Q: The target is a BrnT family toxin from Actinomycetes: MGSPADAEFLEIDERNELHITKHGITAAELEQVFENYPVWAPNRRGRTATYLMVGRTFGGRPVIAAVFYDEMRRVVRPISVRECTQAEINKWL

The starting nanobody, numbered sequentially, is: QVQLQESGGGLVQAGGSLRLSCKASGILVRSYIMTWYRQAPGKERELVALIYTGGSTFTVDSVKGRFTISRDNVQNTVYLEMNNLKPEDTAVYYCNAMSSSTFEAYWGQGTQVTVSS

This is the structural model for those sequences.
Amino acid sequence: MGSPADAEFLEIDERNELHITKHGITAAELEQVFENYPVWAPNRRGRTATYLMVGRTFGGRPVIAAVFYDEMRRVVRPISVRECTQAEINKWL
Amino acid sequence: QVQLQESGGGLVQAGGSLRLSCKASGILVRSYIMTWYRQAPGKERELVALIYTGGSTFTVDSVKGRFTISRDNVQNTVYLEMNNLKPEDTAVYYCNAMSSSTFEAYWGQGTQVTVSS
Repeated sequence: MGSPADAEFLEIDERNELHITKHGITAAELEQVFENYPVWAPNRRGRTATYLMVGRTFGGRPVIAAVFYDEMRRVVRPISVRECTQAEINKWL
Repeated sequence: QVQLQESGGGLVQAGGSLRLSCKASGILVRSYIMTWYRQAPGKERELVALIYTGGSTFTVDSVKGRFTISRDNVQNTVYLEMNNLKPEDTAVYYCNAMSSSTFEAYWGQGTQVTVSS
């Protein structure tokens, strides 16, 4: 029942890195978002199985990610990542 | 209207095999991130395996080497091949489709897998 805000680790490896970087957000940028106090919300359309991580890189770039949270390992695994739309910036940031 | 229909669950002895199917309508499975989740009684729903739109796959360590996700774009169906089943694999298995652009997701109703010892 833990929250992804309690996660210790963002899991990026060769199995997800190519997919998550194909929209122009690098693994390093996503690590910055994870460390930069992002907003966490349940992905209501995905029910409780995934969460949204919404935040900015240290350079200010607005990013939204759908992530899986492994509570036992306290690990967040990104599934899909992109820049925020303007509506998402207004809503979350 | 998007529908995902799981089938192939059942009762099987430990060491046995099952193949789950997730037939989709209203979407093309090749255009979504397709995922199998499972939920054991009293536990949270957990990720088992996924297949990206480009075809690459991920499987969690607890089932790696035993479970394989695959996709048939012509039949518009996703599969979970489960081998060397163990009692701890007992759960309801759910198919999920998620858009990488909107993060909108759809769920099936689930199919029960029961592995007897």

A: Every structure and binding outcome here comes from prediction, not measurement.

Q: The first trial is Y52V/F103T. Binder Tyr52 rests against target His19. Binder Phe103 contacts target Leu52, Ile64, Ala65, Ala66 and Ser80, and its backbone hydrogen-bonds to Asn43. Where does the variant stand against the baseline, the best design so far?

A: Far behind in predicted binding, with no reliable placement on the target. Both rings give way to small branched side chains, which probably leave gaps, though either change could be responsible.

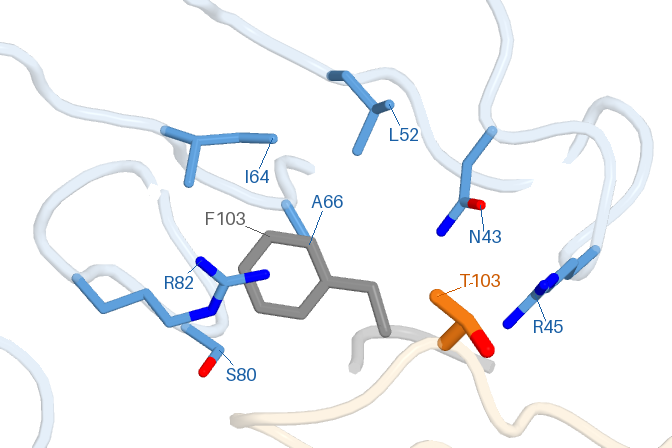
F103T, laid onto the earlier pose near target Leu52, Ile64 and Ala66, with the old side chain gray, the new orange and target residues blue. The close-ups each come from a single predicted structure, whose polar contacts are dashed; a bond that most other predictions lack is treated as absent in the text.

Q: In CDR3, Ser101 makes a backbone hydrogen bond to target Arg82, and Ala105 grazes target Arg45. How would S101E/A105Y fare?

A: Likely on par, so the baseline stays. Glu101 keeps the backbone bond, while Tyr105 lies against target Asn43 and Arg44 and hydrogen-bonds to the Asn43 backbone. These added contacts bring no clear predicted gain.

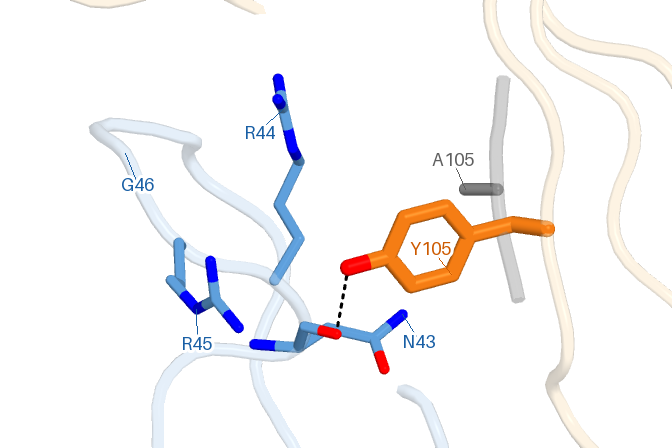
A105Y beside target Asn43, Arg44 and Arg45.

Q: Phe58 in CDR2 leans on target Arg77, and Thr102 in CDR3 brushes target Arg82. Does F58Y/T102Y make a better or worse binder?

A: A worse one, by prediction, and its pose is uncertain. Either the added hydroxyl at 58 or the bulky ring at 102 may fit poorly.

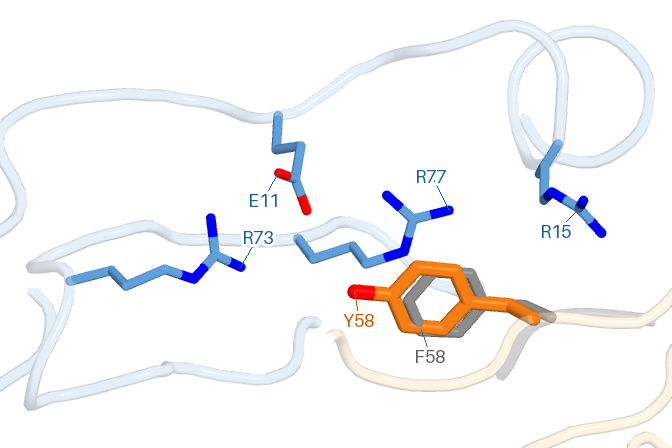
F58Y near target Arg15 and Arg77.

Q: Met98 in CDR3 sits against target Ala66 and Ile79. Would M98T bind more tightly or more loosely?

A: Far more loosely, the prediction says, with no dependable pose. Threonine is shorter and more polar, so it probably cannot cover those two nonpolar side chains.

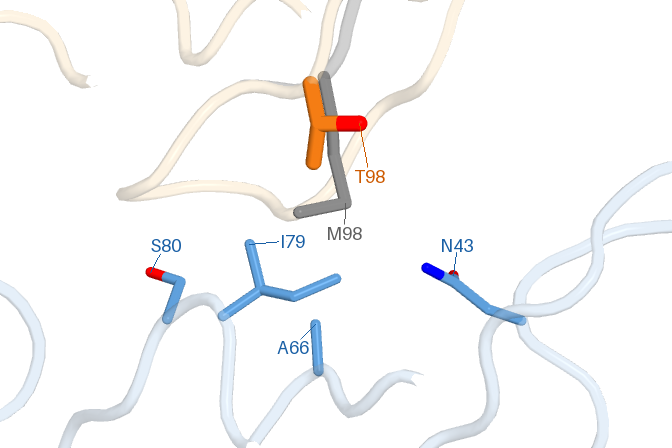
M98T near target Ala66 and Ile79.

Q: Ile33 in CDR1 contacts target Ile79, and Thr59 in CDR2 just reaches target Arg15. Does I33L/T59Y favor binding?

A: It is predicted to disfavor binding strongly, and no convincing complex emerges. Leucine branches differently from isoleucine, and tyrosine is much larger than threonine, so either could disturb the fit.

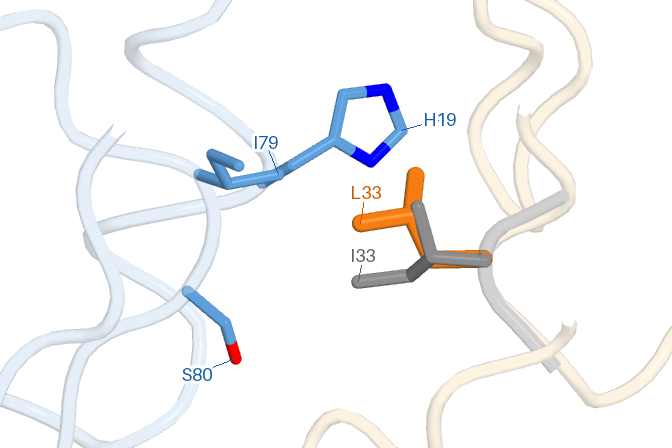
I33L near target His19, Ile79 and Ser80.

Q: Y52H/F103Q replaces the ring beside target His19 and the ring on the patch around target Ile64. Does it cost anything?

A: Yes, much predicted binding is lost, along with any trustworthy pose. Polar glutamine seems a poor match for that largely nonpolar patch, but the smaller ring at 52 may also contribute.

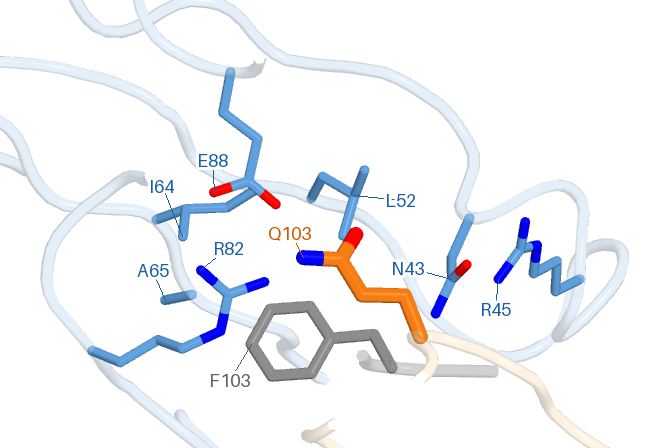
F103Q, laid onto the earlier pose near target Leu52, Ile64 and Ala65.

Q: Where does F58Y alone stand, adding a hydroxyl to the ring against target Arg77?

A: About level in the prediction, so it is not kept. Tyr58 contacts both Arg77 and Arg15 of the target. Either aromatic seems acceptable here, which points to T102Y, or the pairing, as the cause of the earlier loss.

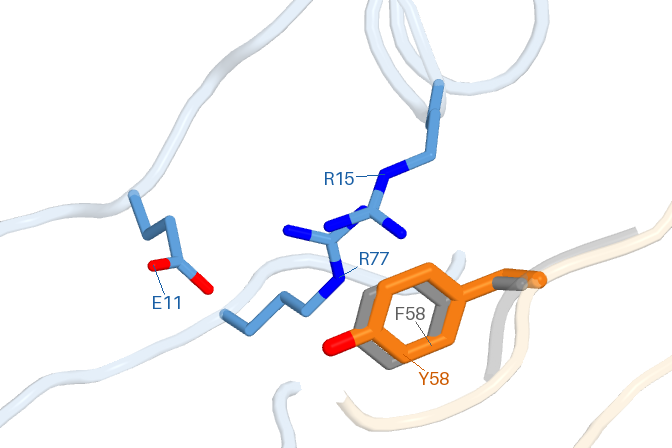
F58Y with target Glu11, Arg15 and Arg77.

Q: Ser56 in CDR2 hardly reaches target Arg15, and Met98 covers target Ala66 and Ile79. How would S56D/M98L fare?

A: Likely better, and it becomes the baseline. Asp56 meets target His19 and hydrogen-bonds to it. Leu98 keeps the Ala66 contact but not Ile79. Binder Tyr37 gains contact with target Phe68, while binder Ser100 loses a backbone bond to target Ser80. The new polar pairing may help, and leucine preserves nonpolar bulk that threonine lacks, but the credit cannot be divided.

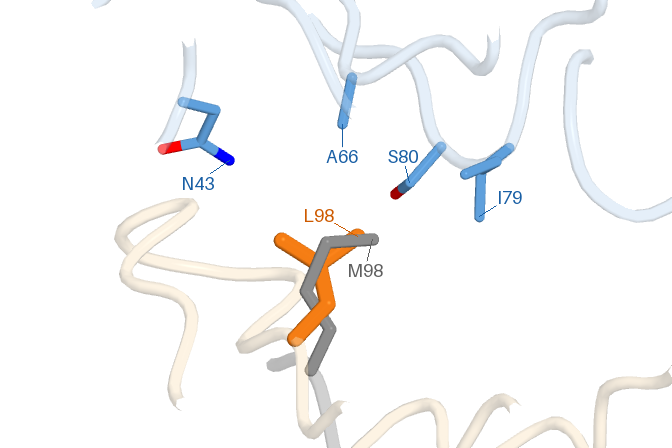
M98L near target Ala66, Ile79 and Ser80.

Q: Ile33 still touches target Ile79, and Phe103 covers the target's Leu52, Ile64 and Ala66 patch. Does I33T/F103I give a better or worse binder?

A: A much worse one in the prediction, without a credible pose. Threonine offers Ile79 less nonpolar surface, and isoleucine's branch beside the backbone may be awkward at 103. Neither effect is isolated.

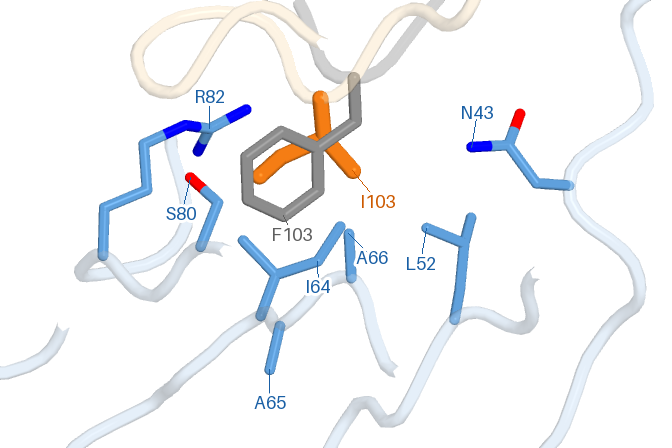
F103I near target Leu52, Ile64 and Ala66.

Q: F103L/A105D changes that same ring and the alanine that now grazes target Asn43. Tighter or looser?

A: Far tighter, as modelled, and both changes carry forward. Leu103 retains target Leu52, Ile64, Ala65 and Ala66, giving up Ser80 and the backbone bond to Asn43. Asp105 sits against target Asn43 and hydrogen-bonds to Thr50. Binder Leu98 now reaches target Ile79, and binder Thr59 makes a backbone bond to target Arg15. So 103 need not be aromatic: leucine apparently fills the patch well enough, while aspartate may add a polar anchor.

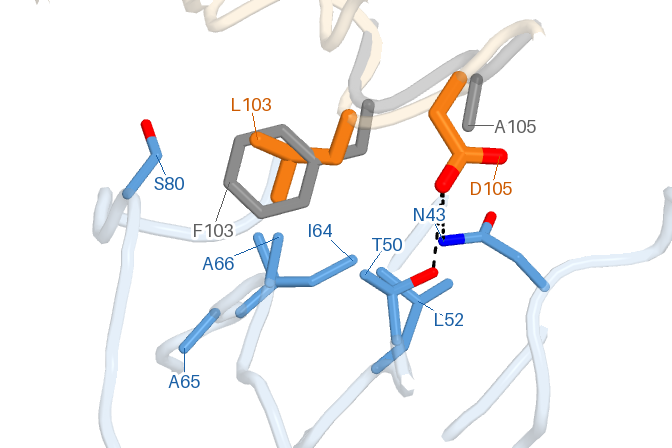
F103L/A105D with target Asn43, Thr50, Leu52 and Ile64.

Q: Tyr52 lies against target His19, and Ser101 bonds through its backbone to target Arg82. Does Y52F/S101D favor binding?

A: It strongly disfavors predicted binding. Both interactions persist, so the contacts do not explain the drop. Every variant replacing Tyr52 has fared badly, though always with a second change present.

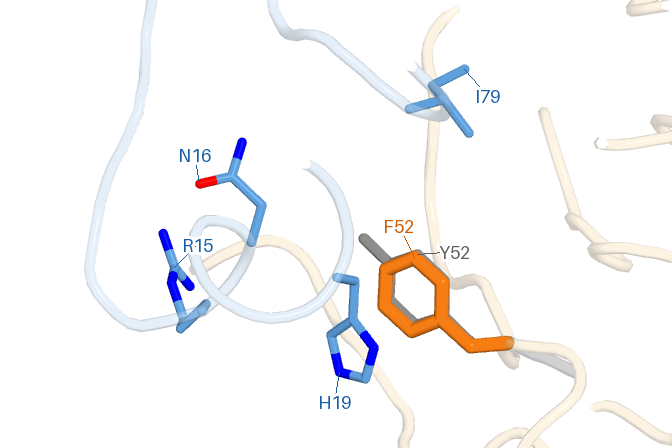
Y52F near target Asn16, His19 and Ile79.

Q: Phe58 now contacts target Arg15 and Arg77, while Ser100 in CDR3 skims target Ser80 and Arg82. Is there a cost to F58E/S100W?

A: Yes, a large predicted one. Glu58 still touches Arg15 and forms a salt bridge with Arg77, and Trp100 reaches target His23. An exposed salt bridge may not replace a ring's broad contact with arginines, or tryptophan may crowd the loop.

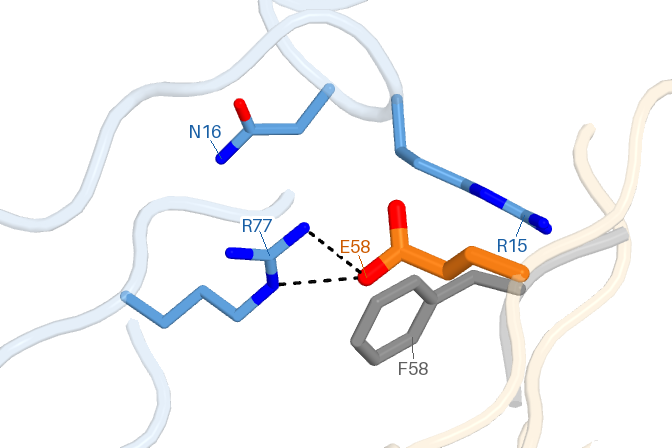
F58E with target Arg15, Asn16 and Arg77.

Q: In CDR3, Glu104 only brushes target Asn43, while Asp105 contacts it and bonds to target Thr50. Where does E104L/D105A stand?

A: Far behind, by prediction. Leu104 and Ala105 merely graze Asn43, the Thr50 bond disappears, and binder Tyr37 loses contact with target Ala49. Removing the aspartate's hydrogen bond is the likeliest cause, since the glutamate was contributing little contact.

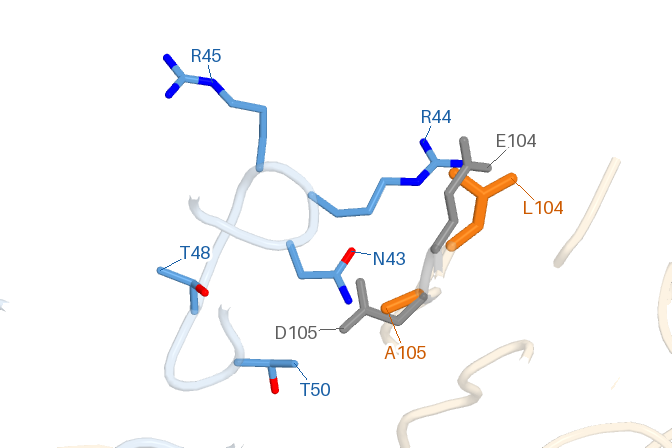
E104L/D105A near target Asn43, Arg44 and Thr50.

Q: How would I33L fare alone, at the contact with target Ile79?

A: Likely far worse, with no settled pose. Leucine and isoleucine match in size and are both nonpolar, so shape probably matters here. This change could also account for the loss with I33L/T59Y.

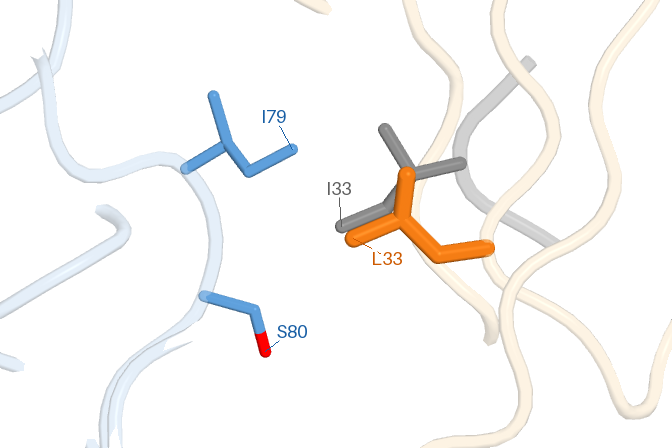
I33L beside target Ile79 and Ser80.

Q: Neither Tyr32 in CDR1 nor Gly54 in CDR2 touches the target consistently. Does Y32E/G54D make a better or worse binder?

A: A better one, as computed, and it is the new baseline. Glu32 makes no lasting contact, and Asp54 only skims target His19. Binder Thr59 loses its bond to target Arg15, and binder Leu103 its contact with target Leu52. The contacts do not explain the gain, though added negative charge may suit this arginine-rich surface.

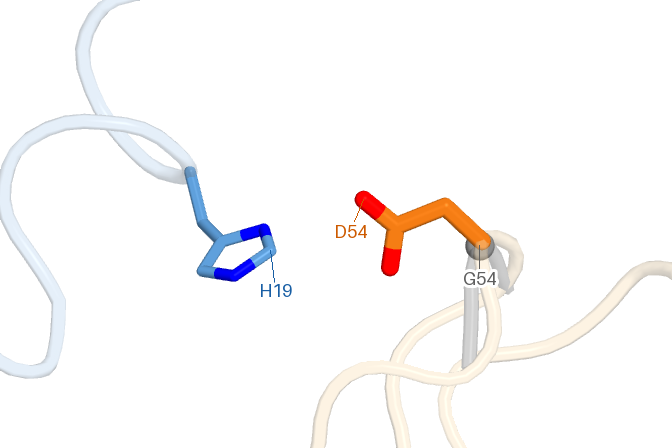
G54D near target His19.

Q: Glu104 still makes only glancing contact with target Asn43. With Asp105 in place, does E104L bind more tightly or more loosely?

A: More tightly in the prediction, and it is kept. Leu104 lightly touches target Asn43, Arg44 and Leu52. Binder Asp105 gains a backbone bond to target Asn43, and binder Trp107 meets target Thr50, so the benefit may come from the loop settling differently. This also supports blaming D105A for the earlier loss, although the baseline has since changed.

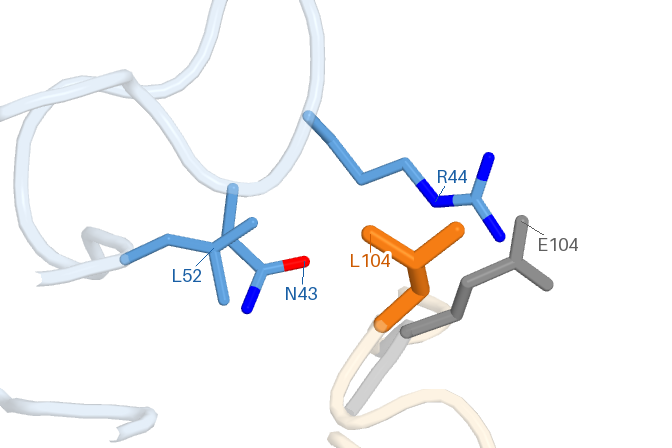
E104L with target Asn43, Arg44 and Leu52.

Q: Which design is best overall?

A: The one carrying Y32E/G54D/S56D/M98L/F103L/E104L/A105D, predicted to bind far better than the start and with a confidently modelled interface: QVQLQESGGGLVQAGGSLRLSCKASGILVRSEIMTWYRQAPGKERELVALIYTDGDTFTVDSVKGRFTISRDNVQNTVYLEMNNLKPEDTAVYYCNALSSSTLLDYWGQGTQVTVSS

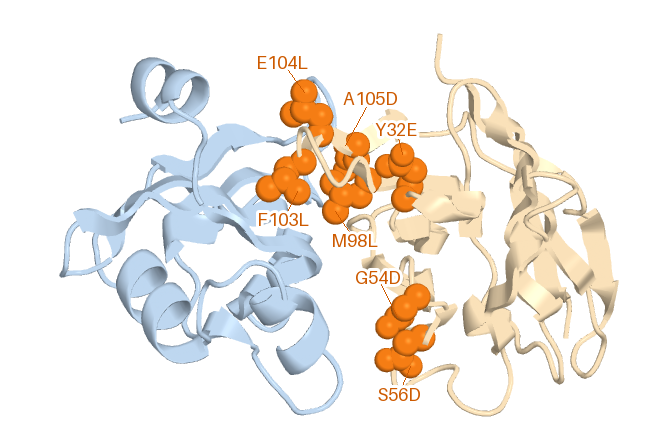
The final complex, target pale blue and binder pale orange, with side chains that differ from the start as orange spheres.

Q: What does this target want from a binder?

A: The predictions favor a nonpolar core on the target's strands: binder Ile33 against Ile79, Leu98 against Ala66 and Ile79, and Leu103 against Ile64, Ala65 and Ala66. Binder framework residues Tyr37 and Leu47 extend it over target Phe68.

Around that core, they favor binder Asp105 bonding to target Thr50, with leucine beside it at 104, and binder Tyr52 and Asp56 meeting target His19. Position 58 suits an aromatic ring against target Arg15 and Arg77. Acidic residues at 32 and 54 appear helpful as a pair, although extra negative charge does not pay everywhere.

The clearest changes to avoid are leucine at 33 and threonine at 98. On the weaker evidence of paired changes, the predictions also discourage replacing Tyr52 or Asp105, putting polar or beta-branched residues at 103, and adding large rings at 100 or 102.